Scientist: The target is a putative pyridoxamine 5'-phosphate oxidase domain protein from unclassified Oscillospiraceae: MAFSISPEAAQAIRDKESVKIVATIGKEGIPHAAVKDSLKVLDDGTLAFYELLETSQTQKNLVYSIWFNKYVSVTVVTKDGRSYQLKGIPRRAVVAGRRFLKAYEEVQRTLGPDADLSAIWLIRPELEREGTYRVRREEEEALHPYELHVDRIAKEEYR

The starting minibinder has 63 residues: SEAEAFVEKLKERYSPDKALIIMKNTLDDGGIYDPDDDEEIPVDVEEAKKVILKARKEEFGEN

The predicted pose of the binder on its target:
Amino acid sequence: MAFSISPEAAQAIRDKESVKIVATIGKEGIPHAAVKDSLKVLDDGTLAFYELLETSQTQKNLVYSIWFNKYVSVTVVTKDGRSYQLKGIPRRAVVAGRRFLKAYEEVQRTLGPDADLSAIWLIRPELEREGTYRVRREEEEALHPYELHVDRIAKEEYR
Amino acid sequence: SEAEAFVEKLKERYSPDKALIIMKNTLDDGGIYDPDDDEEIPVDVEEAKKVILKARKEEFGEN
Repeated sequence: MAFSISPEAAQAIRDKESVKIVATIGKEGIPHAAVKDSLKVLDDGTLAFYELLETSQTQKNLVYSIWFNKYVSVTVVTKDGRSYQLKGIPRRAVVAGRRFLKAYEEVQRTLGPDADLSAIWLIRPELEREGTYRVRREEEEALHPYELHVDRIAKEEYR
Repeated sequence: SEAEAFVEKLKERYSPDKALIIMKNTLDDGGIYDPDDDEEIPVDVEEAKKVILKARKEEFGEN
């Protein structure tokens, strides 16, 4: 069964103005979230980003994740406030070969000759959630029409 | 053994995290030769697995 992310989430990822955050946990169970500006969607739907720092906590957590099958969460927020959450288990870190060389050259073109590339992280998304508050609020009202707090405050019996 | 030499080379050349990445990739690829890399890794998958899992245990402290 091949899960694929929605066209809307893919477009949000491709938008350079979007904020793209990768959230991970490691052995200690402490959440870590970091902006990964290079996040992209590959042609086969795999998420990829470039880890530039050899000692990054994101990388340490992802190394744990590939060995112990831990999920990561990716949040994308567009400039106009739309939000998507993608979840999956990292599949591989590319550290050699033609794909790595191409990415290395791209990093140096973009950031200069002193820039380095530690790994390309590949994540297969398995779940997508709408995160935009207005959309989520409408969904909650339709499926779980709980009494609003203000309605309870106004009732005589609660005073 | 060739697998033990490979793991020791990784630990000498790379950070712990990078070495763990390479070891995981080696297991996942079954030790198959990569023509974009100068190194050939023997195809004795079971020996390589034992050595690499021992190294993983040492790095993650799984006692």

Where do they meet?

Colleague: The binder's second and third helices lie against a helical target patch containing Val63, Ile66, Trp67 and Phe68. Nearby, the target offers nonpolar Ala93, Val95 and Trp121, and charged Glu54, Lys60 and Arg92. All structures and binding changes here are computed, with no confirmation by measurement.

Scientist: Each step modifies the parent sequence, the best binder so far, and only improvements carry forward. What does Leu20Glu + Lys24Arg do?

Colleague: Predicted binding is weaker. In the second helix, Glu20 still touches target Val63 and hydrogen-bonds to Trp67, while Arg24 adds a hydrogen bond to the target's Ile66 backbone. A carboxylate beside nonpolar residues may be costly, but either substitution could be responsible.

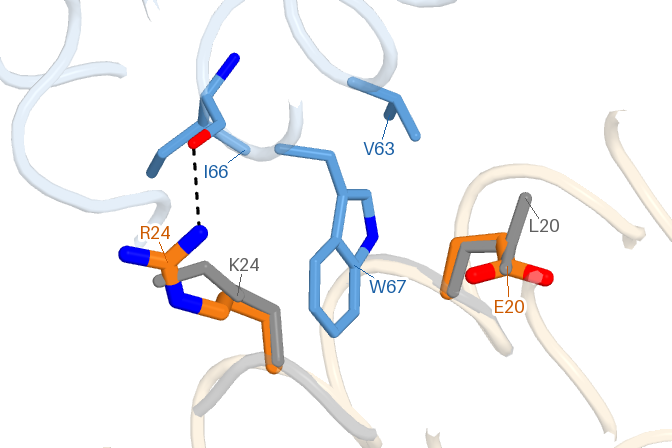
Leu20Glu + Lys24Arg near target Val63, Ile66 and Trp67, with old side chains gray, new ones orange and target residues blue. Only one of the repeated predictions is pictured each time, with dashes for its possible hydrogen bonds; the discussion ignores those that don't recur across predictions.

Scientist: And Leu20Val alone?

Colleague: The modelled interface deteriorates sharply. Valine touches target Val63 and Trp67, but the backbone hydrogen bond to Trp67 disappears. Shorter and branched nearer the backbone, valine probably fits this helical position less well than leucine.

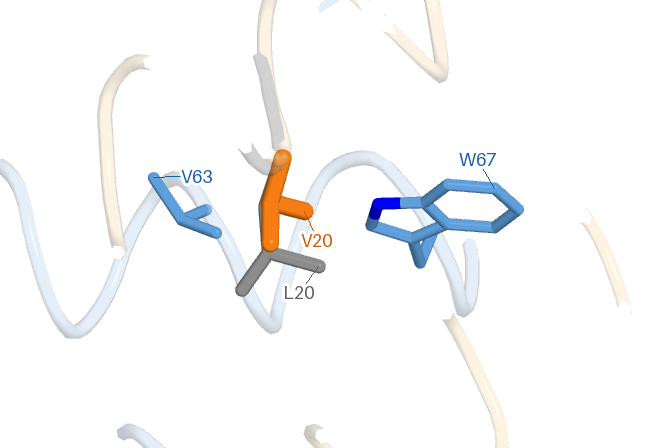
Leu20Val beside target Val63 and Trp67.

Scientist: What about Asp17Glu + Ile22Leu?

Colleague: Predicted binding is about the same, so the parent sequence stays. Glu17, early in the second helix, still rests against target Lys60 and Val63 but loses the Lys60 salt bridge. Leu22 makes fuller contact with target Val95. These effects may be small or may cancel.

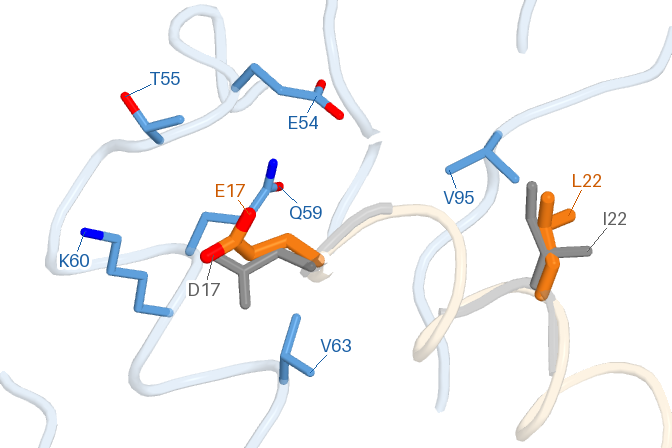
Asp17Glu + Ile22Leu with target Lys60, Val63 and Val95.

Scientist: How does Asp17Pro fare?

Colleague: It is computed to be roughly neutral. Proline only grazes the target and cannot pair with its Lys60, suggesting that this salt bridge contributes little. Proline is also often tolerated near the start of a helix.

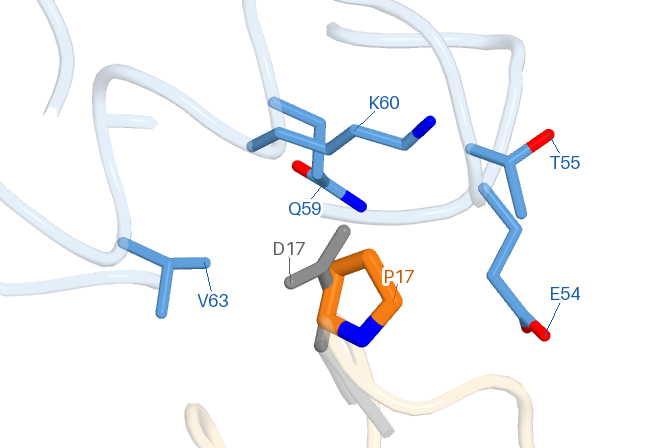
Asp17Pro near target Glu54, Lys60 and Val63.

Scientist: What happens with Met23Gln + Leu53His?

Colleague: The pair is predicted to diminish binding. Both original residues brush target Trp67. Gln23 now touches it more fully, while His53, in the third helix, has no lasting target contact. Making both positions polar may weaken the nonpolar surroundings of that ring.

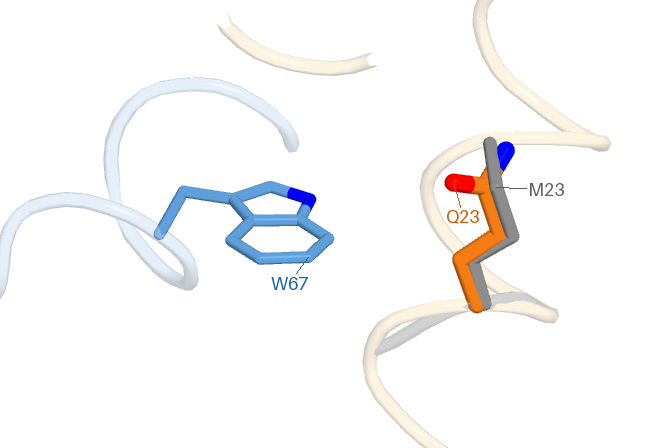
Met23Gln beside target Trp67.

Scientist: And Leu20Met + Ile21Phe?

Colleague: That design is far less likely to bind, by the model. In the parent sequence, Ile21 nestles among target Val63, Ala93, Val95 and Trp121. Phenylalanine might overfill that space, but the variant cannot be placed reliably, and the effect of Met20 cannot be separated out.

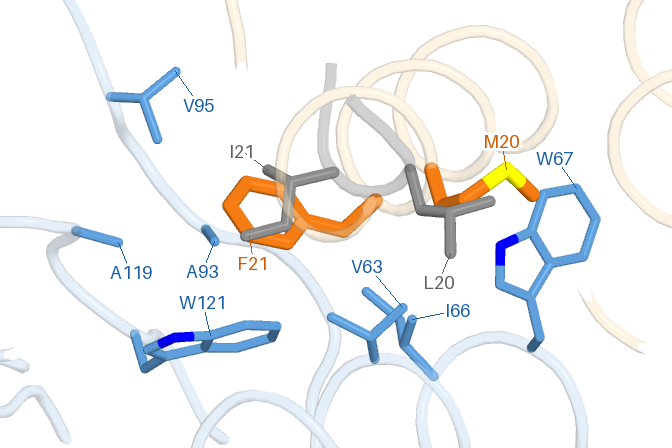
Leu20Met + Ile21Phe with target Val63, Trp67, Ala93, Val95 and Trp121.

Scientist: What comes of Asp17Ser + Glu62Leu?

Colleague: The modelled interface improves, and this becomes the parent sequence. Ser17 gives up the salt bridge to target Lys60. In the binder's tail, Leu62 meets target Phe68 as glutamate did, and binder Phe60 gains contact with target Val63. Leucine plausibly suits an aromatic neighbor better than a charge does, though neither substitution is tested alone.

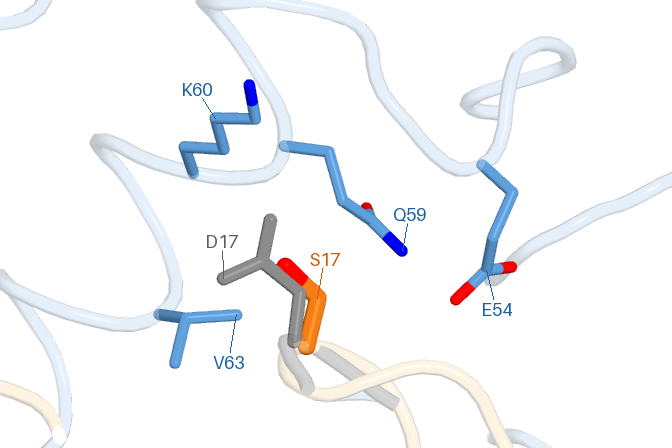
Asp17Ser near target Glu54, Gln59, Lys60 and Val63.

Scientist: From there, what does Met23Asp + Phe60Val do?

Colleague: Predicted binding is much weaker. Phe60, in the third helix, spans target Val63, Tyr64, Trp67 and Phe68. Valine reaches only Trp67 and Phe68, and loses the backbone hydrogen bond to target Lys27. Asp23 meanwhile presses a charge against Trp67. Both could hurt.

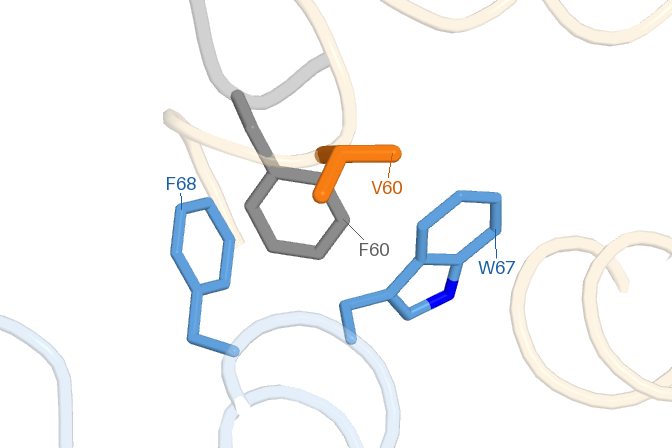
Phe60Val by target Trp67 and Phe68, with the old binder laid onto the new pose.

Scientist: And Phe60Ser by itself?

Colleague: It is computed to be unfavorable. Serine keeps the backbone hydrogen bond to target Lys27 but loses all the ring's packing. Binder Leu62 picks up target Lys27 and Tyr64, apparently without replacing what the large nonpolar side chain supplies.

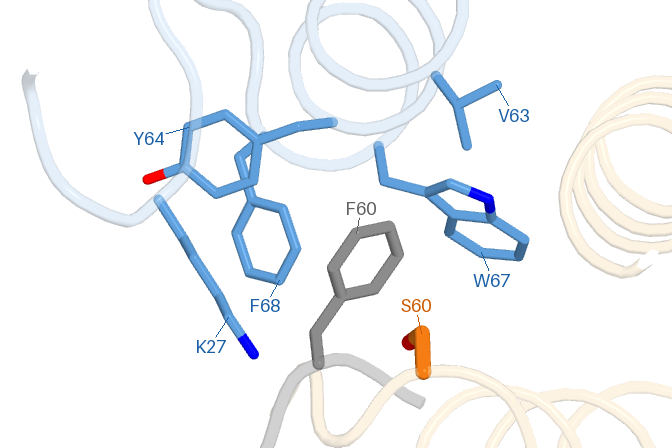
Phe60Ser with target Lys27, Val63, Tyr64, Trp67 and Phe68.

Scientist: How about Asn25Asp?

Colleague: The modelled interface deteriorates. Asp25, in the second helix, gains a salt bridge to target Arg92 but loses the hydrogen bond to the target's Ala93 backbone. Asparagine's amide can donate a hydrogen bond where aspartate cannot, and that seems worth more than the charge pair.

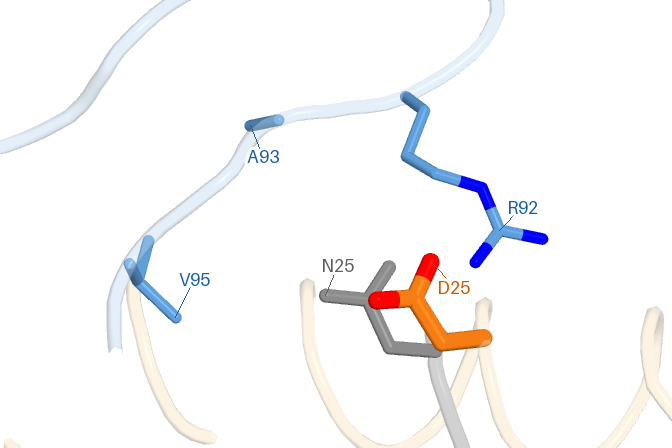
Asn25Asp beside target Arg92, Ala93 and Val95.

Scientist: What does the step Ser17Lys + Ile21Val give?

Colleague: Predicted binding hardly changes, and neither is kept. Lys17 lies against target Lys60 and Val63. Val21 trades target Val63 for Ile66 while retaining Ala93, Val95 and Trp121, so that pocket appears to accept a slightly smaller aliphatic residue, at least in this pairing.

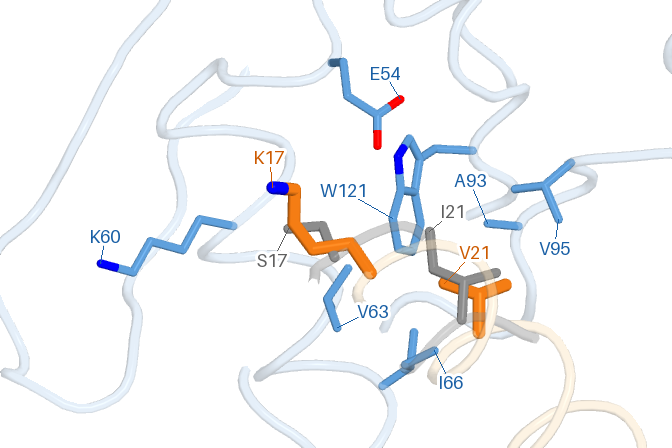
Ser17Lys + Ile21Val with target Lys60, Val63, Ile66, Ala93, Val95 and Trp121.

Scientist: And Ile21Tyr + Leu53Lys?

Colleague: This is computed to be highly unfavorable. No dependable arrangement emerges, so there are no new contacts to interpret. As with phenylalanine, a ring at binder position 21 may be too bulky, although a lysine near target Trp67 could also contribute.

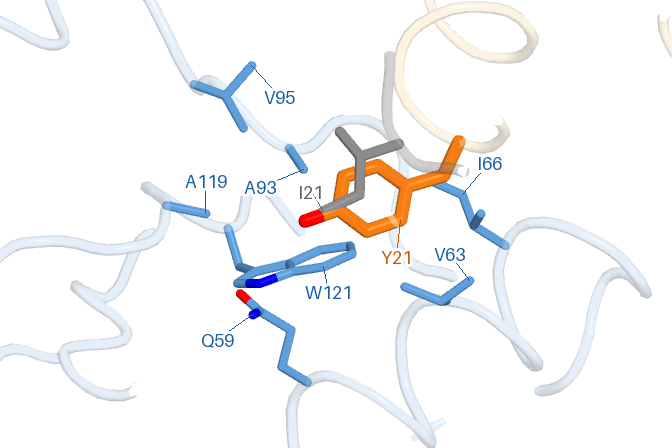
Ile21Tyr with target Val63, Ala93, Val95 and Trp121.

Scientist: What about Lys24Met + Leu62Asn?

Colleague: Together they are predicted to diminish binding greatly. Met24 keeps target Ile66 and Trp67 and adds Val63, but binder Leu20 loses its backbone hydrogen bond to Trp67. Asn62 lets go of target Phe68. Either loss might account for the decline.

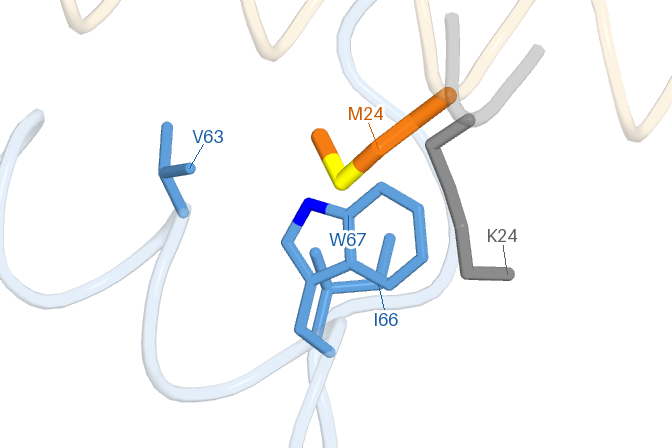
Lys24Met beside target Val63, Ile66 and Trp67.

Scientist: How does Ala5Glu + Asn63Gln turn out?

Colleague: Predicted binding is stronger, and both join the parent sequence. Glu5, in the first helix, makes no persistent target contact, and terminal Gln63 only skims target Lys27 and Phe68. Binder Met23 and Leu62 settle against target Trp67 as Ile52 leaves it, and Phe60 loses target Lys27 and Val63. These mixed shifts do not clearly explain the gain.

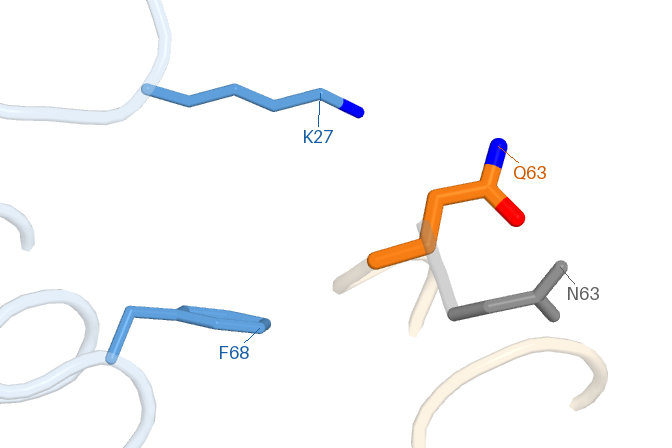
Asn63Gln near target Lys27 and Phe68, with the old binder laid onto the new pose.

Scientist: And Asp29Asn?

Colleague: By the model, the design is much less likely to bind. Asp29, in the second helix, forms a salt bridge with target Arg92, which asparagine scarcely reaches, and binder Asn25 also stops packing against that arginine. Since the size is nearly unchanged, the negative charge is probably what matters.

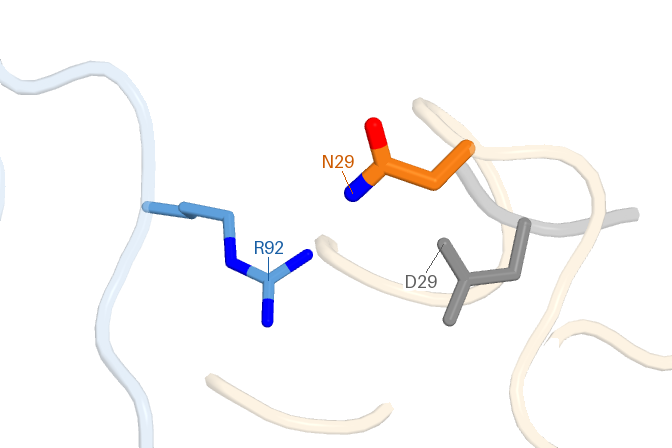
Asp29Asn beside target Arg92.

Scientist: What follows from Leu20Ala + Ile22Val?

Colleague: The modelled interface deteriorates severely. Ala20 keeps the backbone hydrogen bond to target Trp67 but no longer reaches Val63, while position 22 remains at the fringe of target Val95. Lost leucine packing is a plausible cause, though this step does not isolate it.

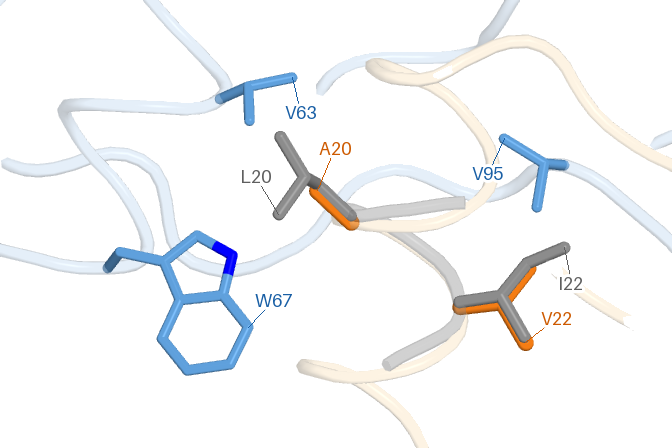
Leu20Ala + Ile22Val with target Val63, Trp67 and Val95.

Scientist: What does Ala48Tyr do?

Colleague: It is predicted to boost binding and is carried forward. Neither residue at this third-helix position holds a target contact. However, binder Tyr33 now lies against target Ala96 and Gly97, and binder Ile52 returns to target Trp67. The effect may be indirect, through packing within the binder.

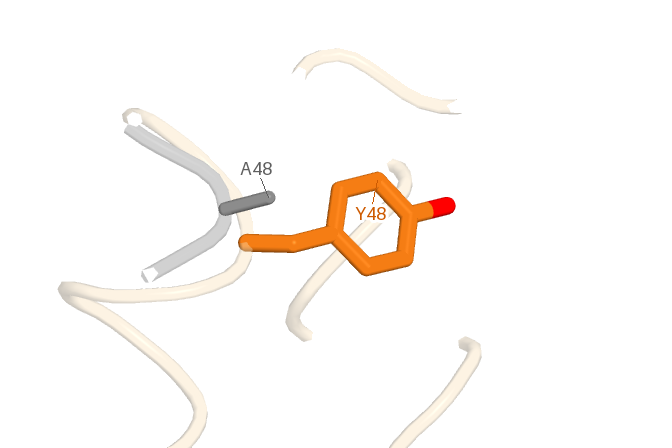
Ala48Tyr, with no target residue close enough to be drawn.

Scientist: And Lys24Asn?

Colleague: Predicted binding is far weaker. Asn24 touches target Trp67 but loses Ile66. Trp67 also loses its contact with binder Leu27 and its hydrogen bond to the Leu20 backbone. Lysine's long hydrocarbon stem probably helps here, though length offers no guarantee, given the paired steps with arginine and methionine.

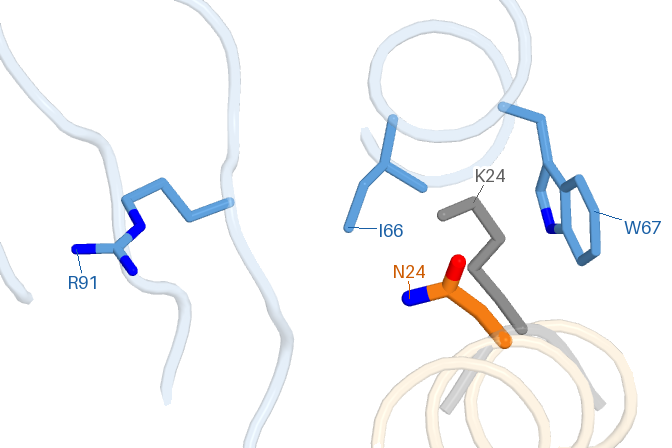
Lys24Asn with target Ile66, Trp67 and Arg91.

Scientist: Which design is best overall?

Colleague: The one carrying Ala5Glu + Asp17Ser + Ala48Tyr + Glu62Leu + Asn63Gln. Its interface is modelled with confidence, and predicted binding is far stronger than at the start. Its sequence is: SEAEEFVEKLKERYSPSKALIIMKNTLDDGGIYDPDDDEEIPVDVEEYKKVILKARKEEFGLQ

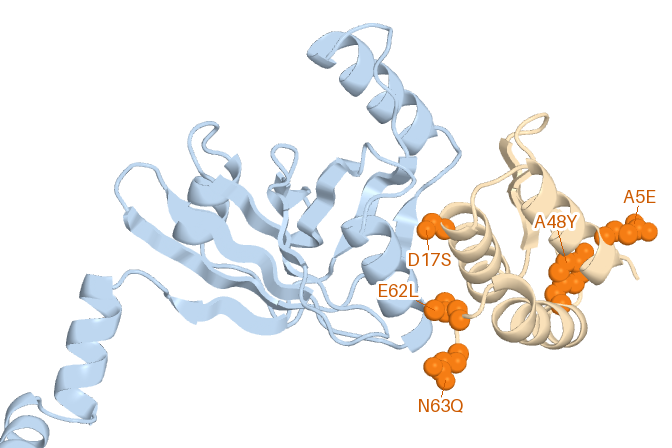
The final complex, with the target pale blue, the binder pale orange and side chains that differ from the start as orange spheres.

Scientist: So what does this target want from a binder?

Colleague: The predictions favor well-fitted nonpolar packing around target Val63, Ile66, Trp67 and Phe68. On the binder, that means leucine at 20, lysine at 24, phenylalanine at 60 and probably leucine at 62, plus a modest aliphatic residue at 21 facing target Val95 and Trp121. They also favor specific polar partners: Asn25 for the target's Ala93 backbone, and negatively charged Asp29 for its Arg92. Binder position 17 is permissive, and Tyr48 appears to help from outside the interface.

The predictions argue against shortening binder residues 20, 24 or 60, charging Asn25 negatively or neutralizing Asp29. From paired substitutions, and so less certainly, they also disfavor aromatic rings at 21 and new polar groups around target Trp67.